Scientist: The target is a possible transcriptional regulatory protein from Mycobacteriales: MALLLREAIGDTLRSARSGQGKTLREVSDSARVSLGYLSEVERGRKEASSELLAAICGALDVPLSQVLSEVSERLARREAPVAASEAALASTAGSLSGIDVATKVVIPQVRAMAAA

The starting nanobody is: QLQLQESGPGLVKPSETLSLTCTVSGGSVSLFDYANGWIRQPPGKGLEWIGHINAFGRTDYNPSLENRVTISVDTSKNQFSLKLSSVTAADTAVYYCARWELYDVEVPGLVVRGQGTLVTVSS

Modelled complex:
Amino acid sequence: MALLLREAIGDTLRSARSGQGKTLREVSDSARVSLGYLSEVERGRKEASSELLAAICGALDVPLSQVLSEVSERLARREAPVAASEAALASTAGSLSGIDVATKVVIPQVRAMAAA
Amino acid sequence: QLQLQESGPGLVKPSETLSLTCTVSGGSVSLFDYANGWIRQPPGKGLEWIGHINAFGRTDYNPSLENRVTISVDTSKNQFSLKLSSVTAADTAVYYCARWELYDVEVPGLVVRGQGTLVTVSS
Repeated sequence: MALLLREAIGDTLRSARSGQGKTLREVSDSARVSLGYLSEVERGRKEASSELLAAICGALDVPLSQVLSEVSERLARREAPVAASEAALASTAGSLSGIDVATKVVIPQVRAMAAA
Repeated sequence: QLQLQESGPGLVKPSETLSLTCTVSGGSVSLFDYANGWIRQPPGKGLEWIGHINAFGRTDYNPSLENRVTISVDTSKNQFSLKLSSVTAADTAVYYCARWELYDVEVPGLVVRGQGTLVTVSS
């Protein structure tokens, strides 16, 4: 199933925001867009205009060119044969079964949310 | 075919700094969706998360080690590294470099790991 361009852009923007520990509110305020609009863009439900995309990238302190490069990487991963790579990663994760549970508990998904 | 490969000395003297490098091939070391880092397994014990670093340089470390750990990235060499200072025999372990998908997923998790390298702390 092909990944839509707006979905790849949204995912990339969300990863950039989350990876910097910035909230939707912080970014939407800085980009001068509503929180709801930014949320819809991140979820791939709306396509941002060139102007709004530039404003969002500015609020995130990332160049648009870097965002597009990351989008290209996401699309390339979906276009490549996935089964062998995912099967190998799943098998490795299965070998680490005790780790996977403990690692997930200590990995800071909670910290990124708490910074919101 | 993304691969992670550990390198560094297998023997480190007590009180010195353990230094390991992980070379990333088949992909970029720096991607927004991922964080790269290290885990270890002391002999006869379970695996222990050491820490990770994301594409923006933000680090997160195991609290029990955080005052001795530095994780860094060299994008020009497509590598990331571990420095663990003031080592003792308790730091003898198999060390693995690893990549986690932490963002844009419902369940964060380990997506790839190296083969591991044994580091022994001994006089």

Colleague: All structures and outcomes here are computed predictions, plausible but unconfirmed by measurement.

Scientist: Numbering sequentially along each chain, binder Leu31 in CDR1 grazes target Glu70 and Glu73, while Arg58 in CDR2 hydrogen-bonds to target Gln20's backbone. Can I order leucine 31 to asparagine with arginine 58 to glutamine without losing binding?

Colleague: No, predicted binding drops sharply. No reliable pose emerges, so contacts cannot tell us which substitution is responsible.

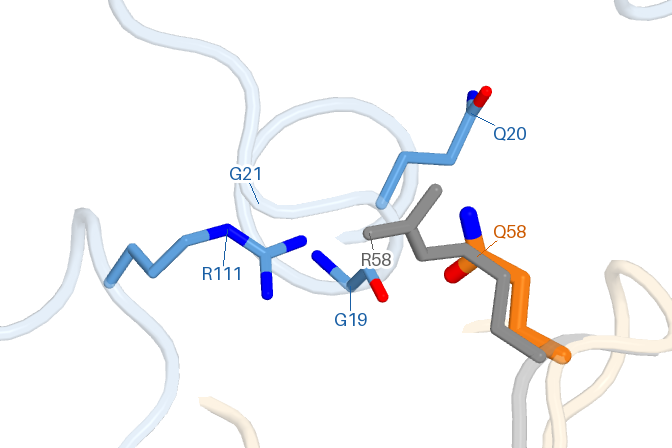
Arginine 58 to glutamine near target Gly19 and Gln20, with the old side chain gray, the new orange and target residues blue. Here and below, any dashes link polar atoms that lie close in one sampled model; only those that persist from model to model count as bonds in the text.

Scientist: Binder Asp33 bonds to target Ser15, Arg74 and Arg77; in CDR3, Trp100 touches target Ile107, and Pro108 target Gln109. Do aspartate 33 to serine, tryptophan 100 to phenylalanine and proline 108 to tyrosine make a stronger partner?

Colleague: Yes, a stronger predicted partner, which becomes the current lead. Ser33 keeps target Ser15, Phe100 keeps target Ile107, and Tyr108 has no stable contact. Two salt bridges disappear, so the shifted pose may simply fit better.

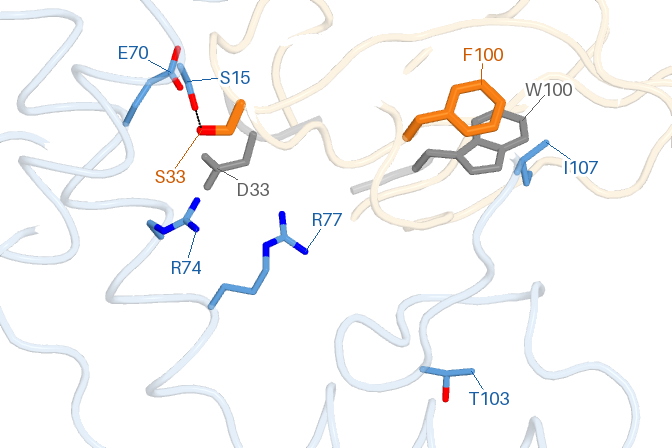
Aspartate 33 to serine and tryptophan 100 to phenylalanine, near target Ser15, Arg74 and Ile107.

Scientist: Binder Leu31 now touches target Glu70, Phe32 nestles among target residues including Ala16, Val62 and Glu70, and Gly109 is free. How do leucine 31 to tyrosine, phenylalanine 32 to leucine and glycine 109 to phenylalanine affect affinity?

Colleague: The predicted effect is strongly negative, with no dependable pose. Losing the well-packed ring at 32 is one possible cause.

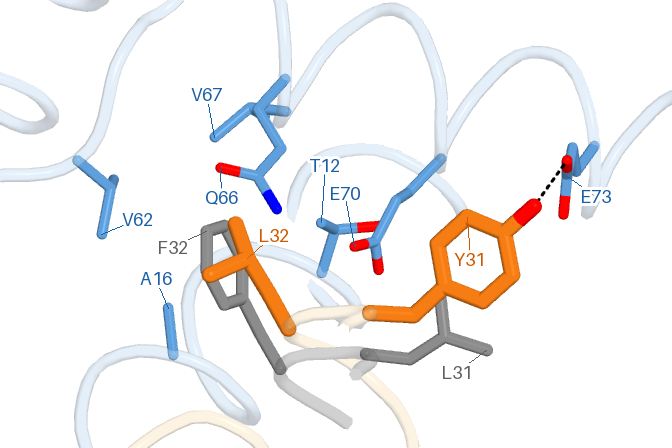
Phenylalanine 32 to leucine and leucine 31 to tyrosine, near target Ala16, Val62 and Glu70.

Scientist: From those same contacts, can I safely order leucine 31 to arginine with phenylalanine 32 to tyrosine?

Colleague: Yes, binding is expected to improve, and both carry forward. Arg31 adds a salt bridge to target Glu73, while Tyr32 retains much of the ring's packing. Matching that acidic patch plausibly helps.

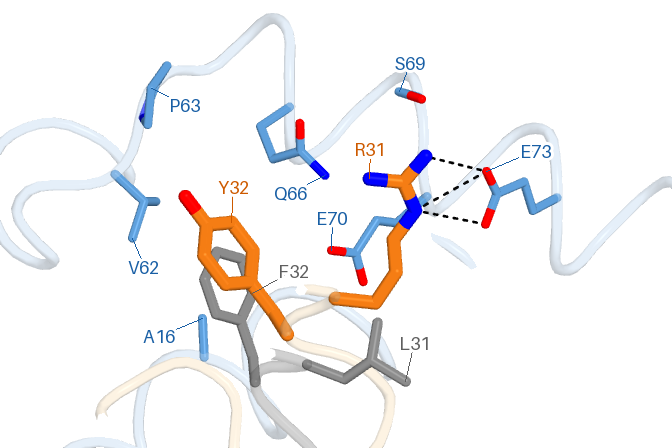
Phenylalanine 32 to tyrosine and leucine 31 to arginine, near target Val62, Glu70 and Glu73.

Scientist: Binder Arg31 has that bridge, Ser33 hydrogen-bonds to target Glu70 and Arg74, and Glu106 lacks a steady partner. Would arginine 31 to leucine, serine 33 to aspartate and glutamate 106 to aspartate beat the current lead?

Colleague: No, this candidate is predicted to be far weaker and cannot be placed confidently. Removing a positive charge and adding a negative one near target Glu70 may be unfavorable.

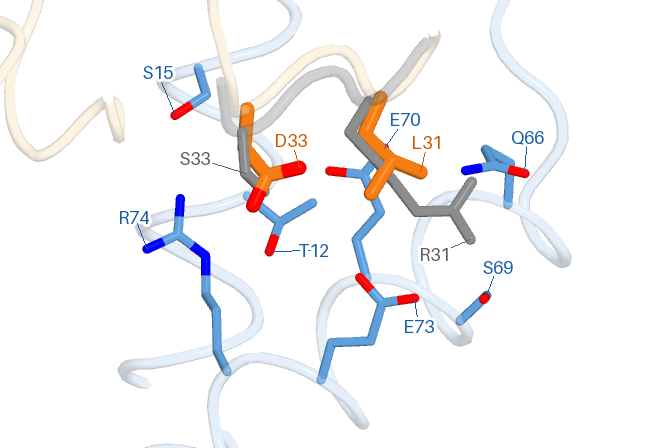
Serine 33 to aspartate and arginine 31 to leucine, overlaid on the earlier pose near target Glu70, Glu73 and Arg74.

Scientist: In CDR2, binder Phe56 lies against target Ala16, Gly19, Gln20 and Val62, and Arg58 against target Gln20. Is phenylalanine 56 to histidine with arginine 58 to leucine positive, negative or null for affinity?

Colleague: Strongly negative, as modelled. His56 loses target Ala16 and Val62, and Leu58 only brushes target Gly19. A more polar ring probably suits this nonpolar patch poorly.

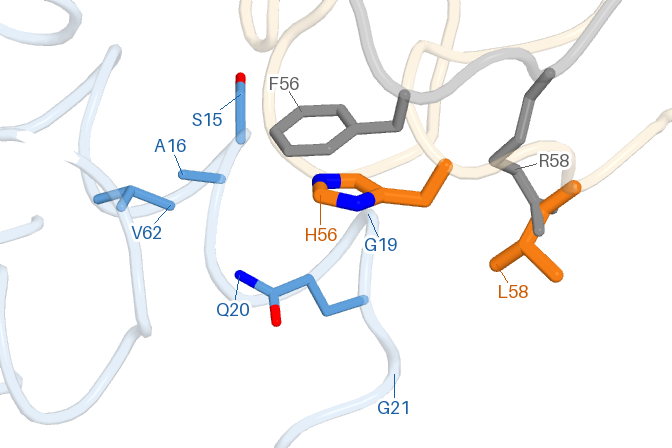
Phenylalanine 56 to histidine and arginine 58 to leucine, near target Ala16, Gln20 and Val62.

Scientist: Binder Val105 skims target Ser18, and Gly109 touches nothing consistently. Can I order valine 105 to aspartate with glycine 109 to glutamate without worry?

Colleague: Yes, predicted binding holds steady, though neither is kept. Asp105 pairs with target Arg14 and Arg17, and Glu109 with target Lys104. The cost of stripping water from these charges may cancel the gain.

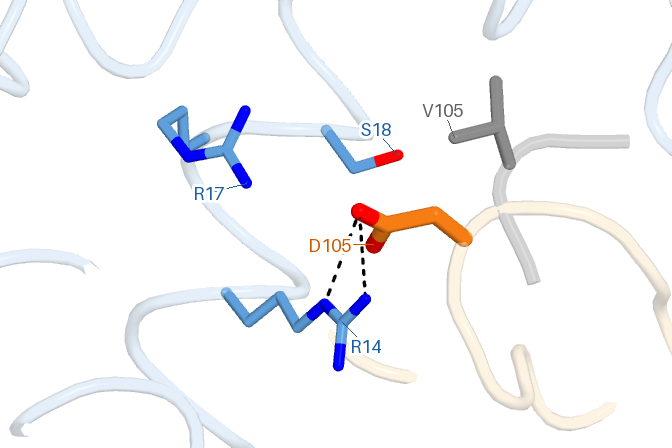
Valine 105 to aspartate near target Arg14, Arg17 and Ser18, with the old binder overlaid on the new pose.

Scientist: Binder Tyr32 contacts target Ala16, Val62, Gln66 and Glu70, while Leu110 makes only glancing contacts. Does tyrosine 32 to histidine with leucine 110 to isoleucine give a stronger partner?

Colleague: No, a much weaker one by prediction. Ile110 reaches target Thr92, but His32 loses target Ala16 as the pose moves. The smaller ring may fill that site less well.

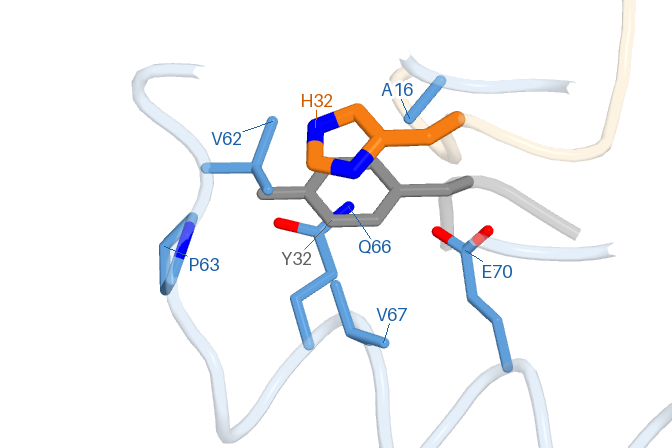
Tyrosine 32 to histidine, near target Ala16, Val62 and Glu70.

Scientist: Binder Arg31 still pairs with target Glu73, and Ser33 with target Glu70 and Arg74. What is the effect of arginine 31 to glycine with serine 33 to aspartate?

Colleague: Negative for predicted affinity. Gly31 hardly reaches the target, while Asp33 regains target Ser15, Arg74 and Arg77. Those bonds apparently cannot replace the ones surrendered.

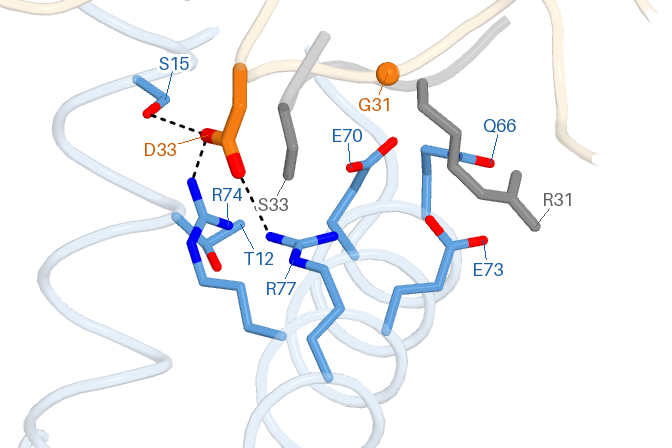
Serine 33 to aspartate and arginine 31 to glycine, near target Glu73, Arg74 and Arg77.

Scientist: Binder Phe56 covers the target's Ala16 and Val62 patch; Tyr103 and Gly109 have no lasting contacts. Can I safely order phenylalanine 56 to isoleucine, tyrosine 103 to arginine and glycine 109 to leucine?

Colleague: No, modelled binding falls steeply. Arg103 pairs with target Asp11 and Leu109 contacts little, while Ile56 keeps only target Gln20. Binder Tyr32 also loses packing, suggesting the two rings support one pose.

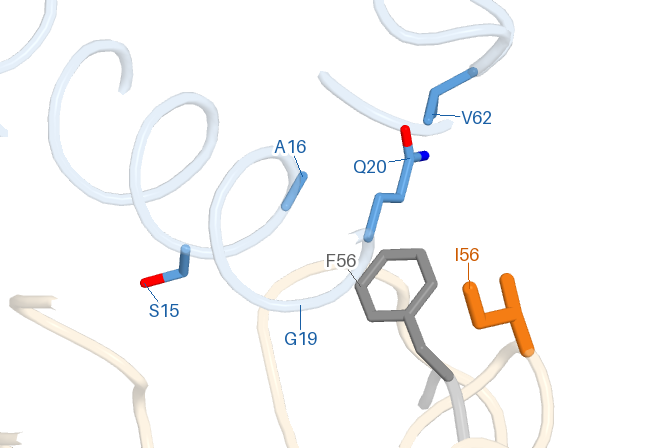
Phenylalanine 56 to isoleucine, near target Ala16, Gln20 and Val62.

Scientist: Binder Arg31 bridges to target Glu73, Tyr34 hydrogen-bonds to target Arg77, and Leu110 grazes the surface. Could you check whether arginine 31 to phenylalanine, tyrosine 34 to isoleucine and leucine 110 to asparagine make a stronger partner?

Colleague: They make a far weaker predicted partner. Phe31 packs without the salt bridge, Ile34 loses contact, and Asn110 stays marginal. Giving up two polar interactions probably contributes.

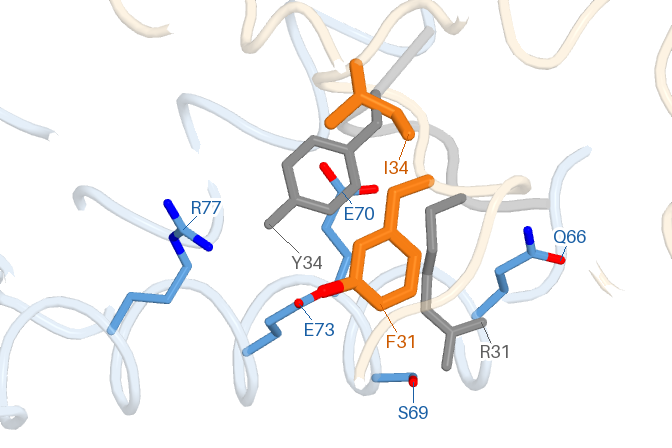
Arginine 31 to phenylalanine and tyrosine 34 to isoleucine, near target Glu70, Glu73 and Arg77.

Scientist: With binder Phe56 on its patch and Tyr108 unengaged, is phenylalanine 56 to methionine with tyrosine 108 to leucine positive, negative or null?

Colleague: Strongly negative for computed affinity. Leu108 remains unengaged, and Met56 misses target Ala16 and Val62. A flexible hydrophobic chain seems a poor replacement for a flat ring.

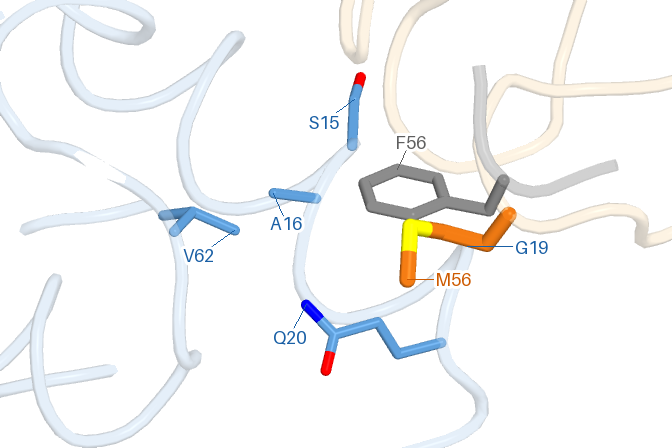
Phenylalanine 56 to methionine, near target Ala16, Gly19 and Val62.

Scientist: Binder Tyr32 sits against target Ala16, Val62, Gln66 and Glu70, and Glu101 brushes target Arg74. Can I order tyrosine 32 to asparagine with glutamate 101 to aspartate and keep binding?

Colleague: No, a large drop is expected. No trustworthy pose results, but asparagine is probably too small and polar to reproduce the ring's packing.

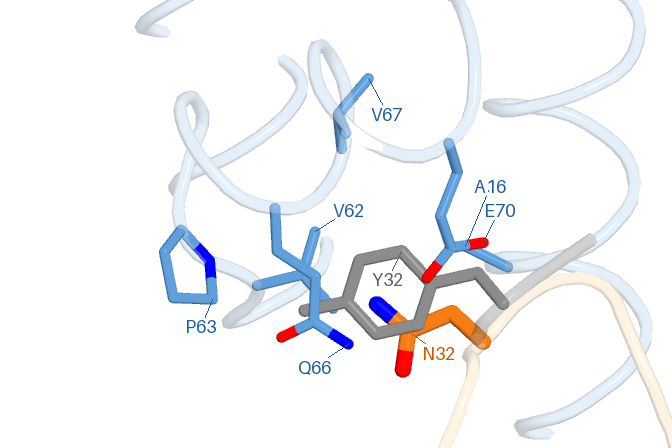
Tyrosine 32 to asparagine, near target Ala16, Val62 and Gln66.

Scientist: In the binder's CDR3, neither Leu102 nor Glu106 holds a steady contact. Does leucine 102 to asparagine with glutamate 106 to aspartate give a stronger partner?

Colleague: Yes, it is predicted stronger and becomes the current lead. Asn102 hydrogen-bonds to target Ser15, Asp106 forms a salt bridge with target Lys104, and binder Tyr103's backbone bonds to target Arg14. Together, the short polar side chains may seat the loop better.

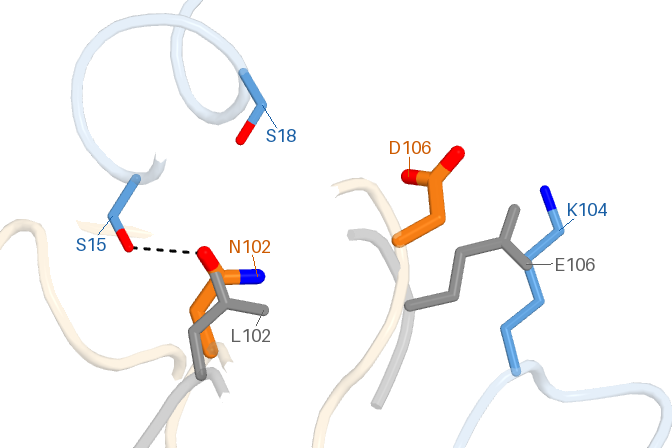
Glutamate 106 to aspartate and leucine 102 to asparagine, near target Ser15, Ser18 and Lys104.

Scientist: Binder Arg31 pairs with target Glu73, and Arg58 bonds to the backbone of target Gly19 and Gln20. How does arginine 31 to leucine with arginine 58 to lysine affect affinity?

Colleague: The predicted effect is negative. Leu31 keeps only target Glu70, and Lys58 just skims target Gly19. Both the salt bridge and arginine's forked hydrogen-bonding tip may matter.

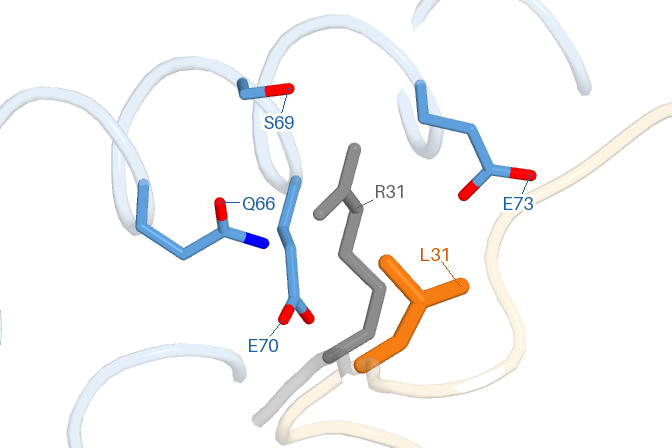
Arginine 31 to leucine, near target Glu70 and Glu73.

Scientist: Binder Phe56 occupies its patch, Glu101 now pairs with target Arg74 and Arg77, and Tyr103 bonds to target Arg14. Can I safely order phenylalanine 56 to tyrosine, glutamate 101 to threonine and tyrosine 103 to glycine?

Colleague: No, predicted binding is far poorer. Tyr56 hydrogen-bonds to target Gln20 but leaves the rest of the patch, while Thr101 and Gly103 scarcely make contact. The added hydroxyl, lost bridges or a floppier loop could each contribute.

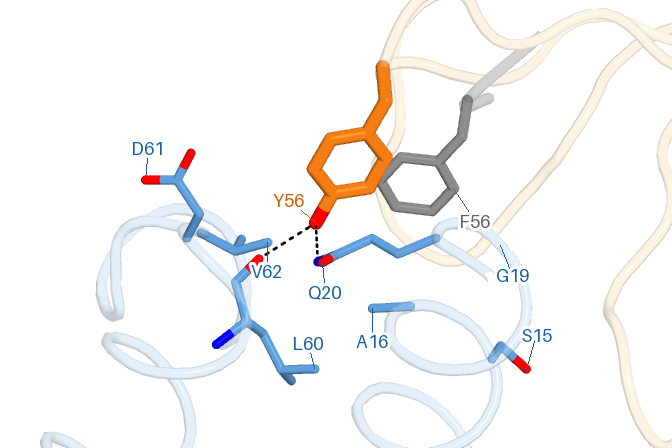
Phenylalanine 56 to tyrosine, near target Ala16, Gln20 and Val62.

Scientist: Given binder Arg31 on target Glu73 and Phe56 on its patch, would arginine 31 to lysine with phenylalanine 56 to leucine be a stronger partner?

Colleague: No, a much weaker one, as modelled. Lys31 preserves the salt bridge, whereas Leu56 retains only target Gln20, making the missing ring the likelier cause.

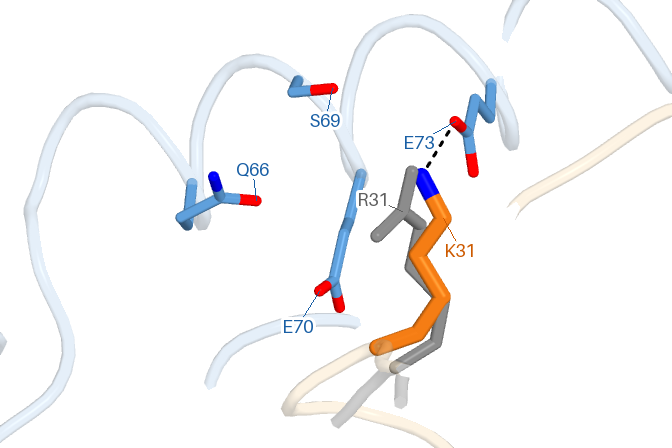
Arginine 31 to lysine, near target Glu70 and Glu73.

Scientist: Binder Arg58 grips the target backbone, Asp104 pairs with target Arg14, and Tyr108 grazes target Val105 through Ile107. Are arginine 58 to tyrosine, aspartate 104 to glutamate and tyrosine 108 to phenylalanine together positive, negative or null?

Colleague: Negative for predicted affinity. Tyr58 rests on target Gln20 without hydrogen bonds, Glu104 loses the bridge, and Phe108 remains peripheral. The lost polar contacts probably explain it.

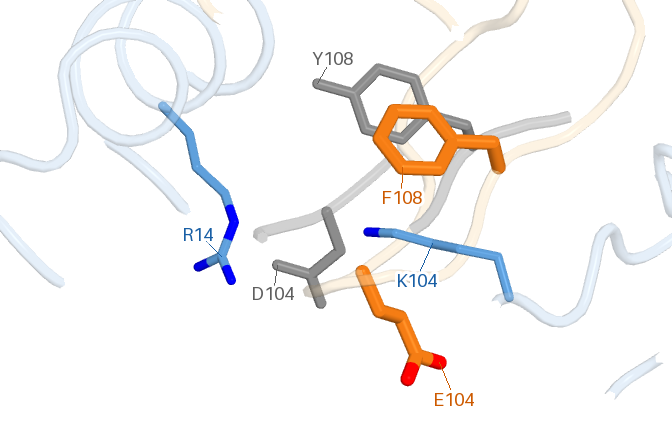
Tyrosine 108 to phenylalanine and aspartate 104 to glutamate, near target Arg14 and Lys104.

Scientist: Binder Phe56 and Arg58 both engage target Gly19 and Gln20. Can I order phenylalanine 56 to asparagine with arginine 58 to tryptophan without losing binding?

Colleague: No, expected binding drops greatly. Asn56 only brushes target Gln20, and Trp58 leans on it without hydrogen bonds. Binder Tyr32 slips too, suggesting that bulk at 58 cannot replace the anchor at 56.

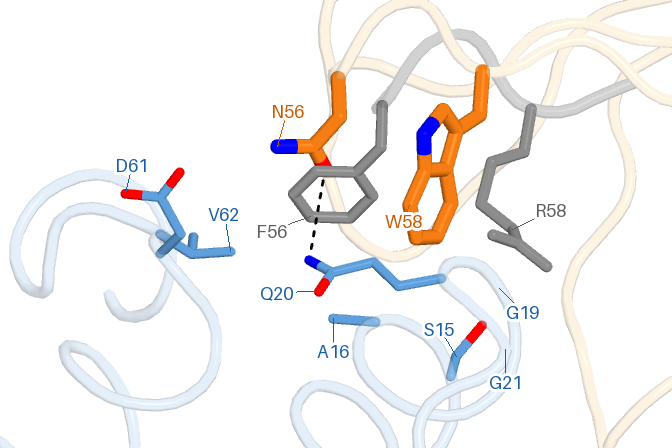
Phenylalanine 56 to asparagine and arginine 58 to tryptophan, near target Gly19, Gln20 and Val62.

Scientist: Which candidate is best overall?

Colleague: The current lead, carrying Arg31, Tyr32, Ser33, Phe100, Asn102, Asp106 and Tyr108, is predicted to bind far better than the start: QLQLQESGPGLVKPSETLSLTCTVSGGSVSRYSYANGWIRQPPGKGLEWIGHINAFGRTDYNPSLENRVTISVDTSKNQFSLKLSSVTAADTAVYYCARFENYDVDVYGLVVRGQGTLVTVSS

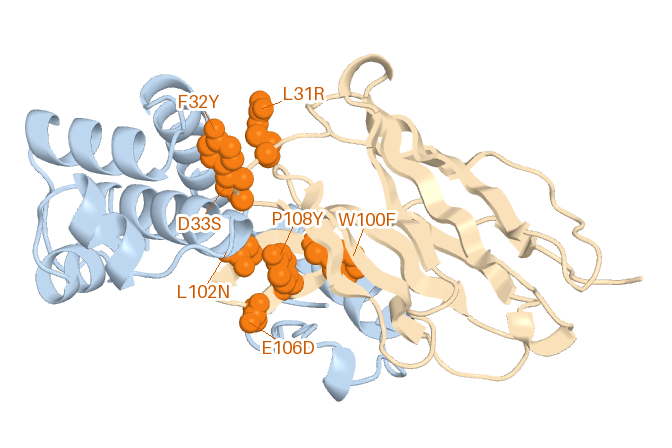
The final complex, with the target pale blue, the binder pale orange and side chains that differ from the start as orange spheres.

Scientist: What does this target want from a binder?

Colleague: The predictions favor two binder rings against target Ala16 and Val62: tyrosine or phenylalanine at 32, and phenylalanine at 56. Around them, they favor Arg31 for target Glu73, a small neutral Ser33 beside target Glu70, Tyr34 for target Arg77, and Arg58 for the target backbone at Gly19 and Gln20. In CDR3, they favor Asn102 for target Ser15, and acids at 101, 104 and 106 facing target Arg74 and Arg77, Arg14, and Lys104, respectively.

They argue against replacing binder Phe56 or Arg58, shrinking the ring at 32, or restoring aspartate at 33, and extra salt bridges do not guarantee a gain. Because every candidate combines substitutions, each single-position preference remains an inference.